# Side-chain substitutions in a minibinder against Rad52

Target, DNA repair protein Rad52 (possibly a single domain of it): MGNKMTQINKKNMEIWEQLSKTNPKYTKPINKGWGTITTIDPMYQIKMMTNQFGPIGKGWSYHVNYHYTDKLIFAEVSIKYCLDAEWREFGPVCSVAPLGKNNGKLDDEAPKKAMTDALTKAFSHIGLCADVFLNEFDGNKYVIDDFDDQNSVKKTTGSTLNNNVANIKRRQNG

Starting minibinder, 65 residues in three helices: MKPLTDEQMEELIEEFGDSLLELADHVAEVFFGDDYDPLKDTEKSQKALKAALRIIYDEYQKVRQ

A model of the two together, with the target as the first chain:
């Protein structure tokens, strides 16, 4: 008889499981030299939070603090949400973007890039689109349901990024 | 300049891990330009990762004051 390792506490996972499966229609893969990243439409994420908690400003909200340095902008995002008639808050979750472009000019999209990345990470901490971050996302499943057999593509996300981060630590020892 | 300590790198990786790789790609594009191929230039990518860690460290110290 096999050993049951863990019985999942369904109450603790309710919000996570309701938010964690990403609709592939609102994703786009981007190939990088160190791996593939699945990007997620920001408006889809806002819609999912609104569906779960109610209108922004009433059922949930977020706050961003921006910090500019000479070369970078940092964005710190905190999220508030109402669950079981009680307000909860977590954060800040931080991200960063360069202020300059490859051509040496200022990047006027840098604040948006930093804020959007920090916000996406913060959402994932409550479970939103967590399948992408846990490498459990299967975009090919949605394509197969549409009976398009020419477009099945295996994607690698999340785990590749984590492996590269671990490798940074080891290679810095050189 | 002194290399980052293991503790400093661990703190930055924990704080900025998901964003670090995107910043490293940006750094590599700035330094290597049209000759950079992120799918083929693994050694350049690793140098860019080290540079991104240094840049984040130096700039983030200004924020934390």
């Amino acid at each position: 008889m096999g050993n049951k390792m863990t019985q999942i506490n369904k109450k603790n996972m309710e919000i996570w499981e309701q938010l964690s499966k990403t609709n592939p229609k609102y994703t786009k893969p981007i190939n990088k030299g160190w791996g593939t990243i699945t990007t997620i439409d920001p408006m889809y994420q806002i819609k999912m939070m609104t569906n779960q908690f109610g209108p922004i400003g009433k059922g949930w909200s977020y706050h961003v603090n921006y910090h500019y340095t000479d070369k970078l902008i940092f964005a710190e995002v905190s999220i508030k949400y109402c669950l079981d008639a009680e307000w909860r808050e977590f954060g800040p979750v931080c991200s960063v973007a360069p202020l300059g472009k490859n051509n040496g000019k200022l990047d006027d999209e840098a604040p948006k890039k930093a804020m959007t990345d920090a916000l996406t990470k913060a959402f994932s901490h409550i479970g939103l689109c967590a399948d992408v971050f846990l490498n459990e996302f299967d975009g090919n499943k949605y394509v197969i349901d549409d009976f398009d057999d020419q477009n099945s593509v295996k994607k690698t996300t999340g785990s590749t990024l984590n492996n590269n981060v671990a490798n940074i630590k080891r290679r810095q020892n050189g | 300049m002194k290399p980052l300590t293991d503790e400093q790198m661990e703190e930055l990786i924990e704080e900025f891990g998901d964003s670090l790789l995107e910043l490293a790609d940006h750094v590599a594009e700035v330094f290597f330009g049209d000759d950079y191929d992120p799918l083929k230039d693994t050694e350049k990518s690793q140098k860019a990762l080290k540079a991104a860690l240094r840049i984040i460290y130096d700039e983030y110290q200004k924020v934390r004051q």

The target site includes strands bearing the nonpolar residues L72, F74, V96 and P98, a region around K32 and W34, and helices that present the charged residues K113, D117 and K121. Binding has not been measured; all structures and outcomes here are computational predictions.

Each design applies script-chosen substitutions to the best binder so far, called the incumbent. Substitutions always refer to the binder.

## Helices 2 and 3

Design 1 combines D25E in helix 2 with I55F and E59V in helix 3. The starting binder cannot be placed reliably on the target, so none of its residues has assignable contacts. The binder bearing these substitutions is predicted to underperform the incumbent. Its placement is also uncertain, leaving no structural explanation for the loss.

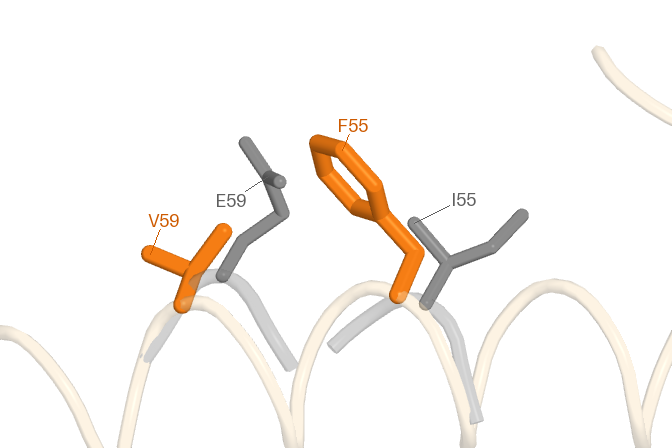
E59V and I55F, with old side chains in gray and new ones in orange; target residues, blue in the close-ups, are too distant to be drawn here. Each close-up shows one of several predicted models, with close polar atoms joined by dashes; only those that persist from model to model count as bonds in the text.

Design 2 places L23F and E29Q in helix 2 and K62W in helix 3. The predicted result is that binding deteriorates. The set adds aromatic bulk and removes two charges, but no dependable binding mode emerges.

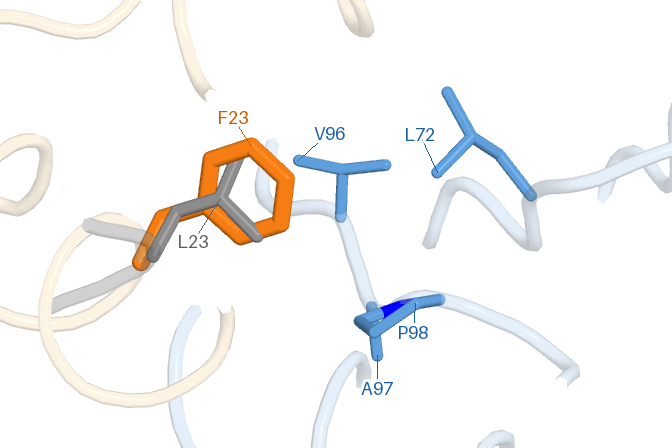
L23F, with target residues L72, V96, A97 and P98.

Design 3 alters only helix 3, through K50T, E59Y and V63H. The binder with this set is expected to bind less well than the incumbent. Its position on the target is unresolved, so it is unclear whether the new rings find partners.

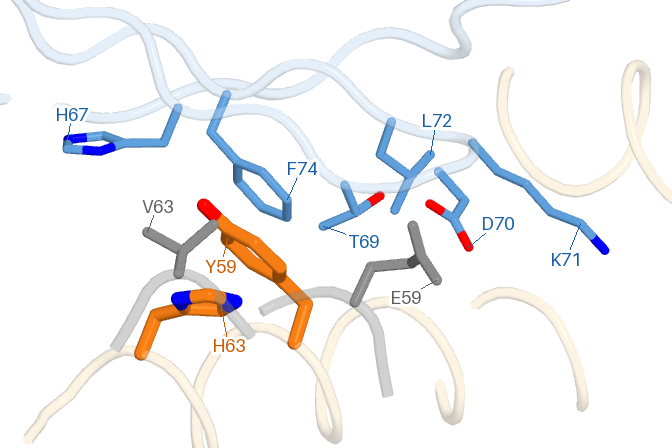
E59Y and V63H, with target residues H67, T69, D70, K71, L72 and F74.

Design 4 makes helix 3 more positive with L49K and E59R. With these introduced, predicted affinity falls. Either the lost leucine or the reversed charge could be responsible, and the complex is too uncertain to distinguish them.

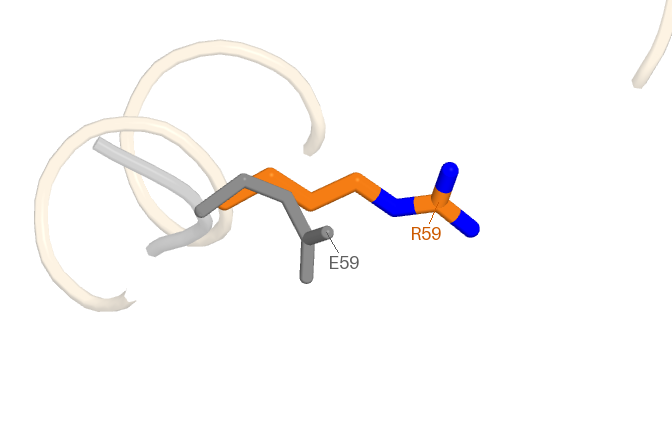
E59R, with no target residue near enough to be drawn.

## The loop before helix 2 and the surrounding helices

Design 5 pairs S19E, in the loop before helix 2, with L21Y in that helix. The binder bearing the pair is predicted to perform about like the incumbent, and neither substitution is carried forward. It does adopt a defined pose. E19 rests against target S95 and V96, hydrogen bonds to S95 and forms a salt bridge with target K121. Y21 lies against target W34 and hydrogen bonds to it through the binder backbone. Plausible contacts alone therefore do not guarantee a better design.

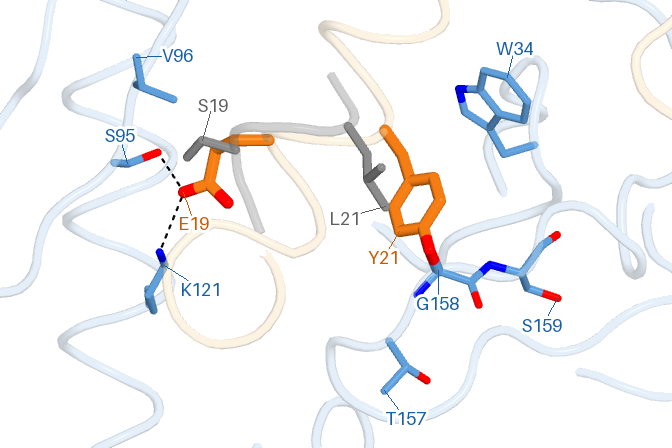
L21Y and S19E, with target residues including W34, S95, V96 and K121.

Design 6 carries D18E in the same loop, L21S in helix 2 and Y60F in helix 3. In the prediction, binding deteriorates. Serine offers less nonpolar surface than leucine, which may matter, but there is no reliable pose against which to check this.

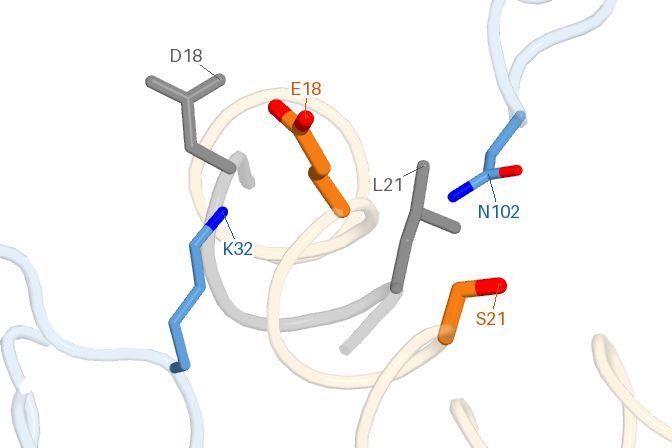
L21S and D18E, with target residues K32 and N102.

Design 7 combines E15K in helix 1, G17F in the loop and E59M in helix 3. The binder with these changes is predicted to fall short of the incumbent, and its contacts cannot be assigned. Glycine permits backbone angles that phenylalanine disfavors, so loop strain is one possible cause.

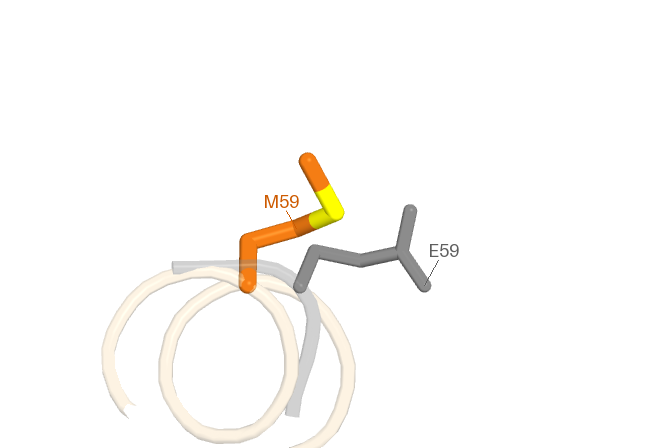
E59M, with no target residue within drawing distance.

Design 8 makes E10D in helix 1, S19V in the loop and Q46L in helix 3. With these in place, computed affinity falls. Exchanging two polar side chains for nonpolar ones does not settle the binder on the target, and the cause of the loss remains open.

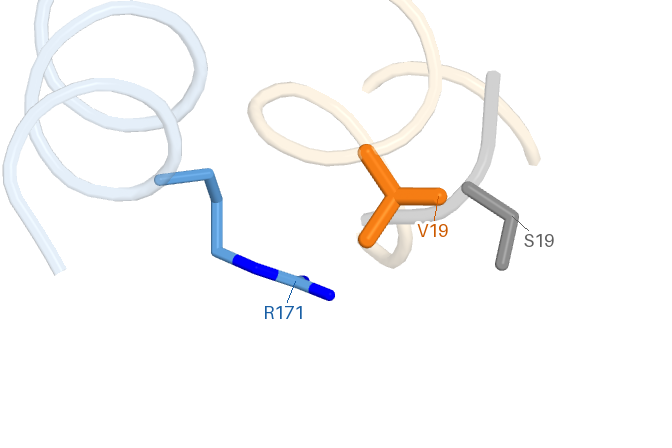
S19V, with target residue R171.

Design 9 shortens an acidic side chain in helix 1, E14D, and adds a positive charge to helix 3, Q46K. The binder bearing both is predicted to outperform the starting design and becomes the incumbent. It has a defined pose, in which the backbone of D14 hydrogen bonds to target K121, while K46 only grazes target W34, D145, D146 and D149. A lysine may be attracted to that acidic stretch, but the contact is marginal and neither substitution is tested alone.

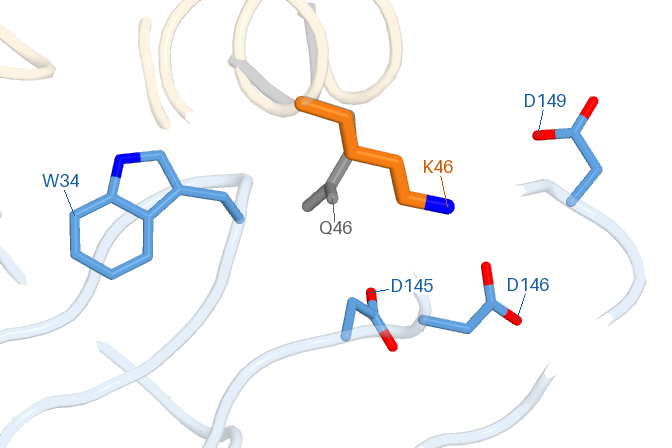
Q46K, with target residues W34, D145, D146 and D149.

## Contacts around target K32, F74 and D117

Design 10 applies D18N and D25E to the new incumbent. There, loop residue D18 forms a salt bridge with target K141 and a hydrogen bond to Y142, while lying against the like-charged target D117. D25 in helix 2 pairs with target K32. The predicted outcome is that binding deteriorates sharply, and the defined pose is lost. Asparagine would relieve the repulsion but give up the salt bridge, while the longer glutamate may fit K32 less well. D25E also appears in design 1, although never in isolation.

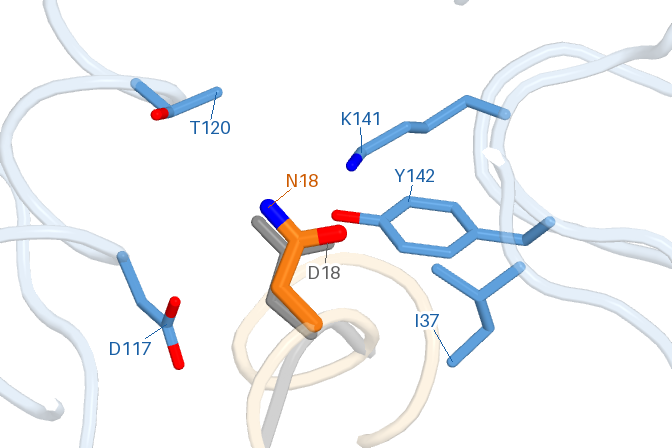
D18N, with target residues I37, D117, T120, K141 and Y142.

Design 11 combines F16L, L39W and E59S. F16 in helix 1 sits against target F74, C94, S95 and V96, and L39, in the loop before helix 3, meets target N31 and K32. E59 lies along target T69, L72 and F74, hydrogen bonding to T69 and to the backbone of D70 and K71. The binder with this set is predicted to underperform the incumbent by a wide margin, and it has no dependable placement. Leucine probably covers the strand surface less fully than phenylalanine, serine may be too short for the glutamate's hydrogen bonds, and tryptophan could crowd its neighbors.

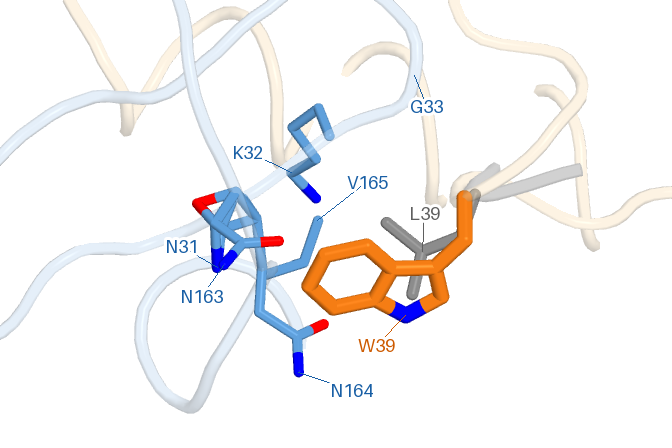
L39W, with target residues N31, K32, G33, N163, N164 and V165.

Design 12 makes D14S and L39D, replacing the aspartate whose backbone bonds to target K121 and the leucine beside target N31 and K32. With both introduced, predicted affinity falls steeply, and the binding mode becomes uncertain. An aspartate near K32 might seem complementary, but the leucine's nonpolar surface may be worth more. Serine retains the backbone groups at position 14, so the K121 bond does not directly explain any cost there.

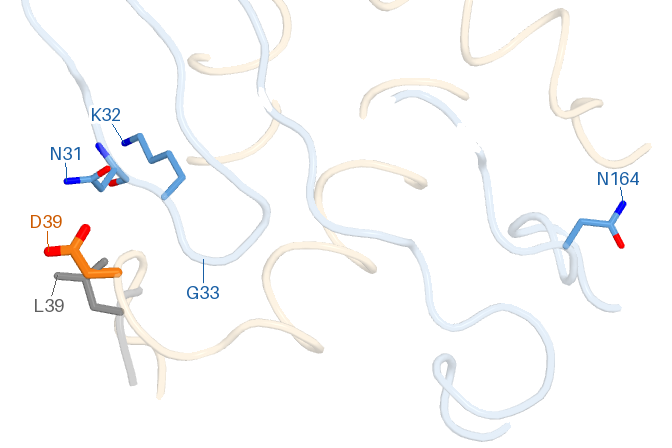
L39D, with target residues N31, K32, G33 and N164.

## Helix 1 and the target segment around F147

Design 13 restores the original glutamate with D14E and adds K46S. The old residues supply the backbone bond to target K121 and the glancing contact with target W34 and the acidic stretch. The binder bearing this pair is predicted to underperform the incumbent. Like the starting design, it lacks a well-defined pose. This supports a role for D14, K46 or both, without separating them.

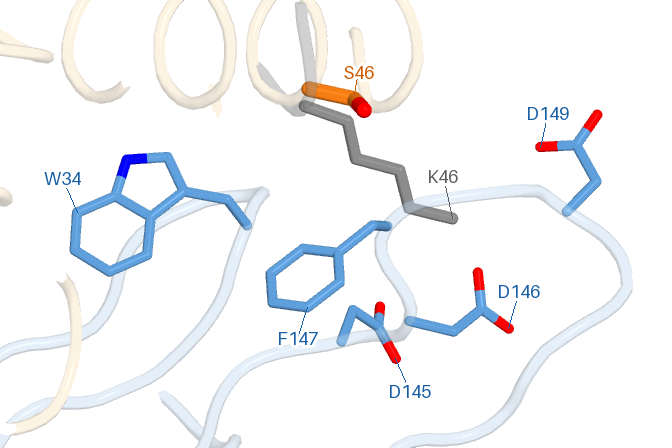
K46S, with target residues W34, D145, D146, F147 and D149.

Design 14 alters helix 1 through D6E, I13T and D14T. D6 touches target F147 near the like-charged D148, I13 nestles against target Y142, I144 and F147, and D14 makes its backbone bond to target K121. Modelled binding deteriorates greatly, and no new contacts can be trusted. The smaller, more polar threonine may suit the nonpolar cluster less well than I13 does, although the other substitutions could contribute.

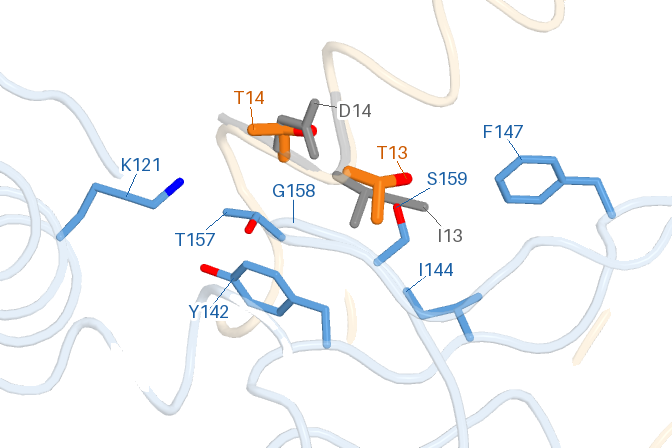
I13T and D14T, with target residues including K121, Y142, I144 and F147.

## Helix 2 and the target surface around P98

Design 15 combines L21S, E22F and Y60V. L21 contacts target I30, K32 and I37. E22 lies against target P98 and forms a salt bridge with K113, close to the acidic target D107, while Y60 rests on target F74 and C94. The binder with these substitutions is expected to bind far more weakly than the incumbent, and its placement is unresolved. Shrinking two packing side chains while removing a salt bridge plausibly accounts for the loss.

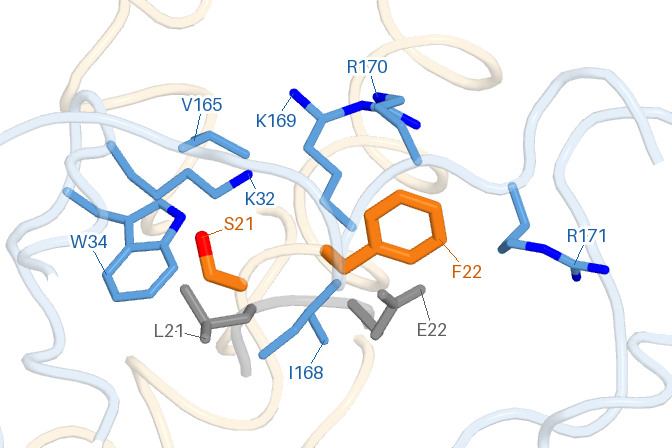
E22F and L21S, with target residues including K32, W34, I168 and R171.

Design 16 makes D18G, L23R and K50N. D18 bonds to target K141 and Y142 but sits beside the like-charged D117. L23 contacts target L72 and P98. K50 in helix 3 lies against target F147, hydrogen bonds to its backbone and pairs with target D148. With these introduced, predicted affinity rises greatly, and the design becomes the incumbent.

The binder now adopts a different pose. R23 lies along target V96 and D117, hydrogen bonding to the V96 backbone and forming a salt bridge with D117. G18 only brushes target R171, and N50 has no consistent target contact. A reasonable inference is that D117 is better served by an arginine partner than by a neighboring aspartate, and that glycine lets the loop rearrange. However, design 10 also removes the charge at position 18 and fares poorly, and no variant isolates any of these three substitutions.

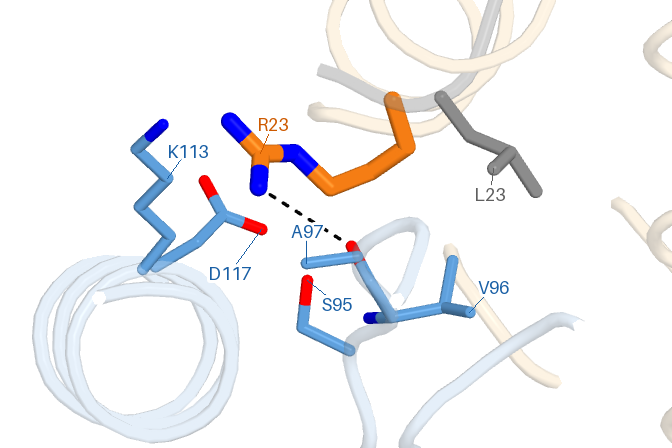
L23R, with target residues S95, V96, A97, K113 and D117.

## The whole interface

Design 16 is the best overall and is predicted to bind far better than the starting binder. It carries E14D and Q46K from design 9, together with D18G, L23R and K50N.

Final sequence: MKPLTDEQMEELIDEFGGSLLERADHVAEVFFGDDYDPLKDTEKSKKALNAALRIIYDEYQKVRQ

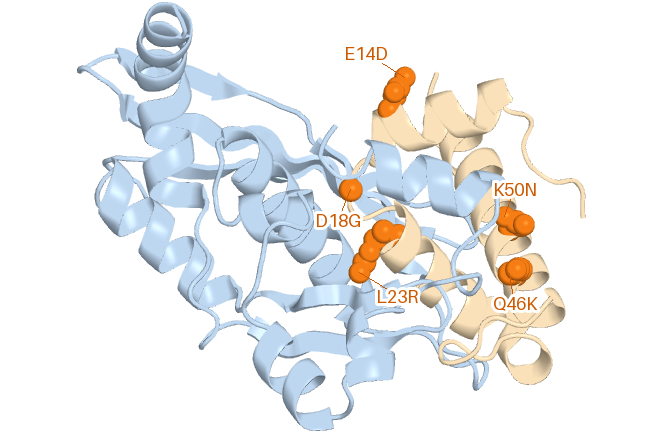
The final complex, with the target in pale blue, the binder in pale orange and side chains that differ from the start as orange spheres.

The predictions favor nonpolar and aromatic side chains over the target's strands. Binder F16 covers target F74 and C94 through V96. Binder I55 and I56 meet target L72, Y60 and V63 meet target F74, and H26, V27 and V30 gather on target P98. Elsewhere, binder L21 and L49 lie against target W34, and M9, L20 and L21 against target I168.

Around this core, they favor matched polar groups. Binder R23 supplies a positive charge for target D117, and S19 hydrogen bonds to target D117 and K121. The binder's acidic D25 and E29 pair with target K32, and its E59 reaches target T69. Several of these positions are never varied, so their preferences rest on the modelled structure alone. D14 and K46 are retained but are not among the final interface contacts.

The predictions disfavor sets that replace E59, lengthen D25, reduce L21 to serine, or shrink packing residues such as I13, F16 and Y60. Sets that replace D14 or L39 also lose ground against the design 9 incumbent. An unpartnered acid beside target D117 may be a further liability, although binder E22 remains near it in the best design. Because every substitution is made alongside others, these cautions apply most firmly to the combinations tested.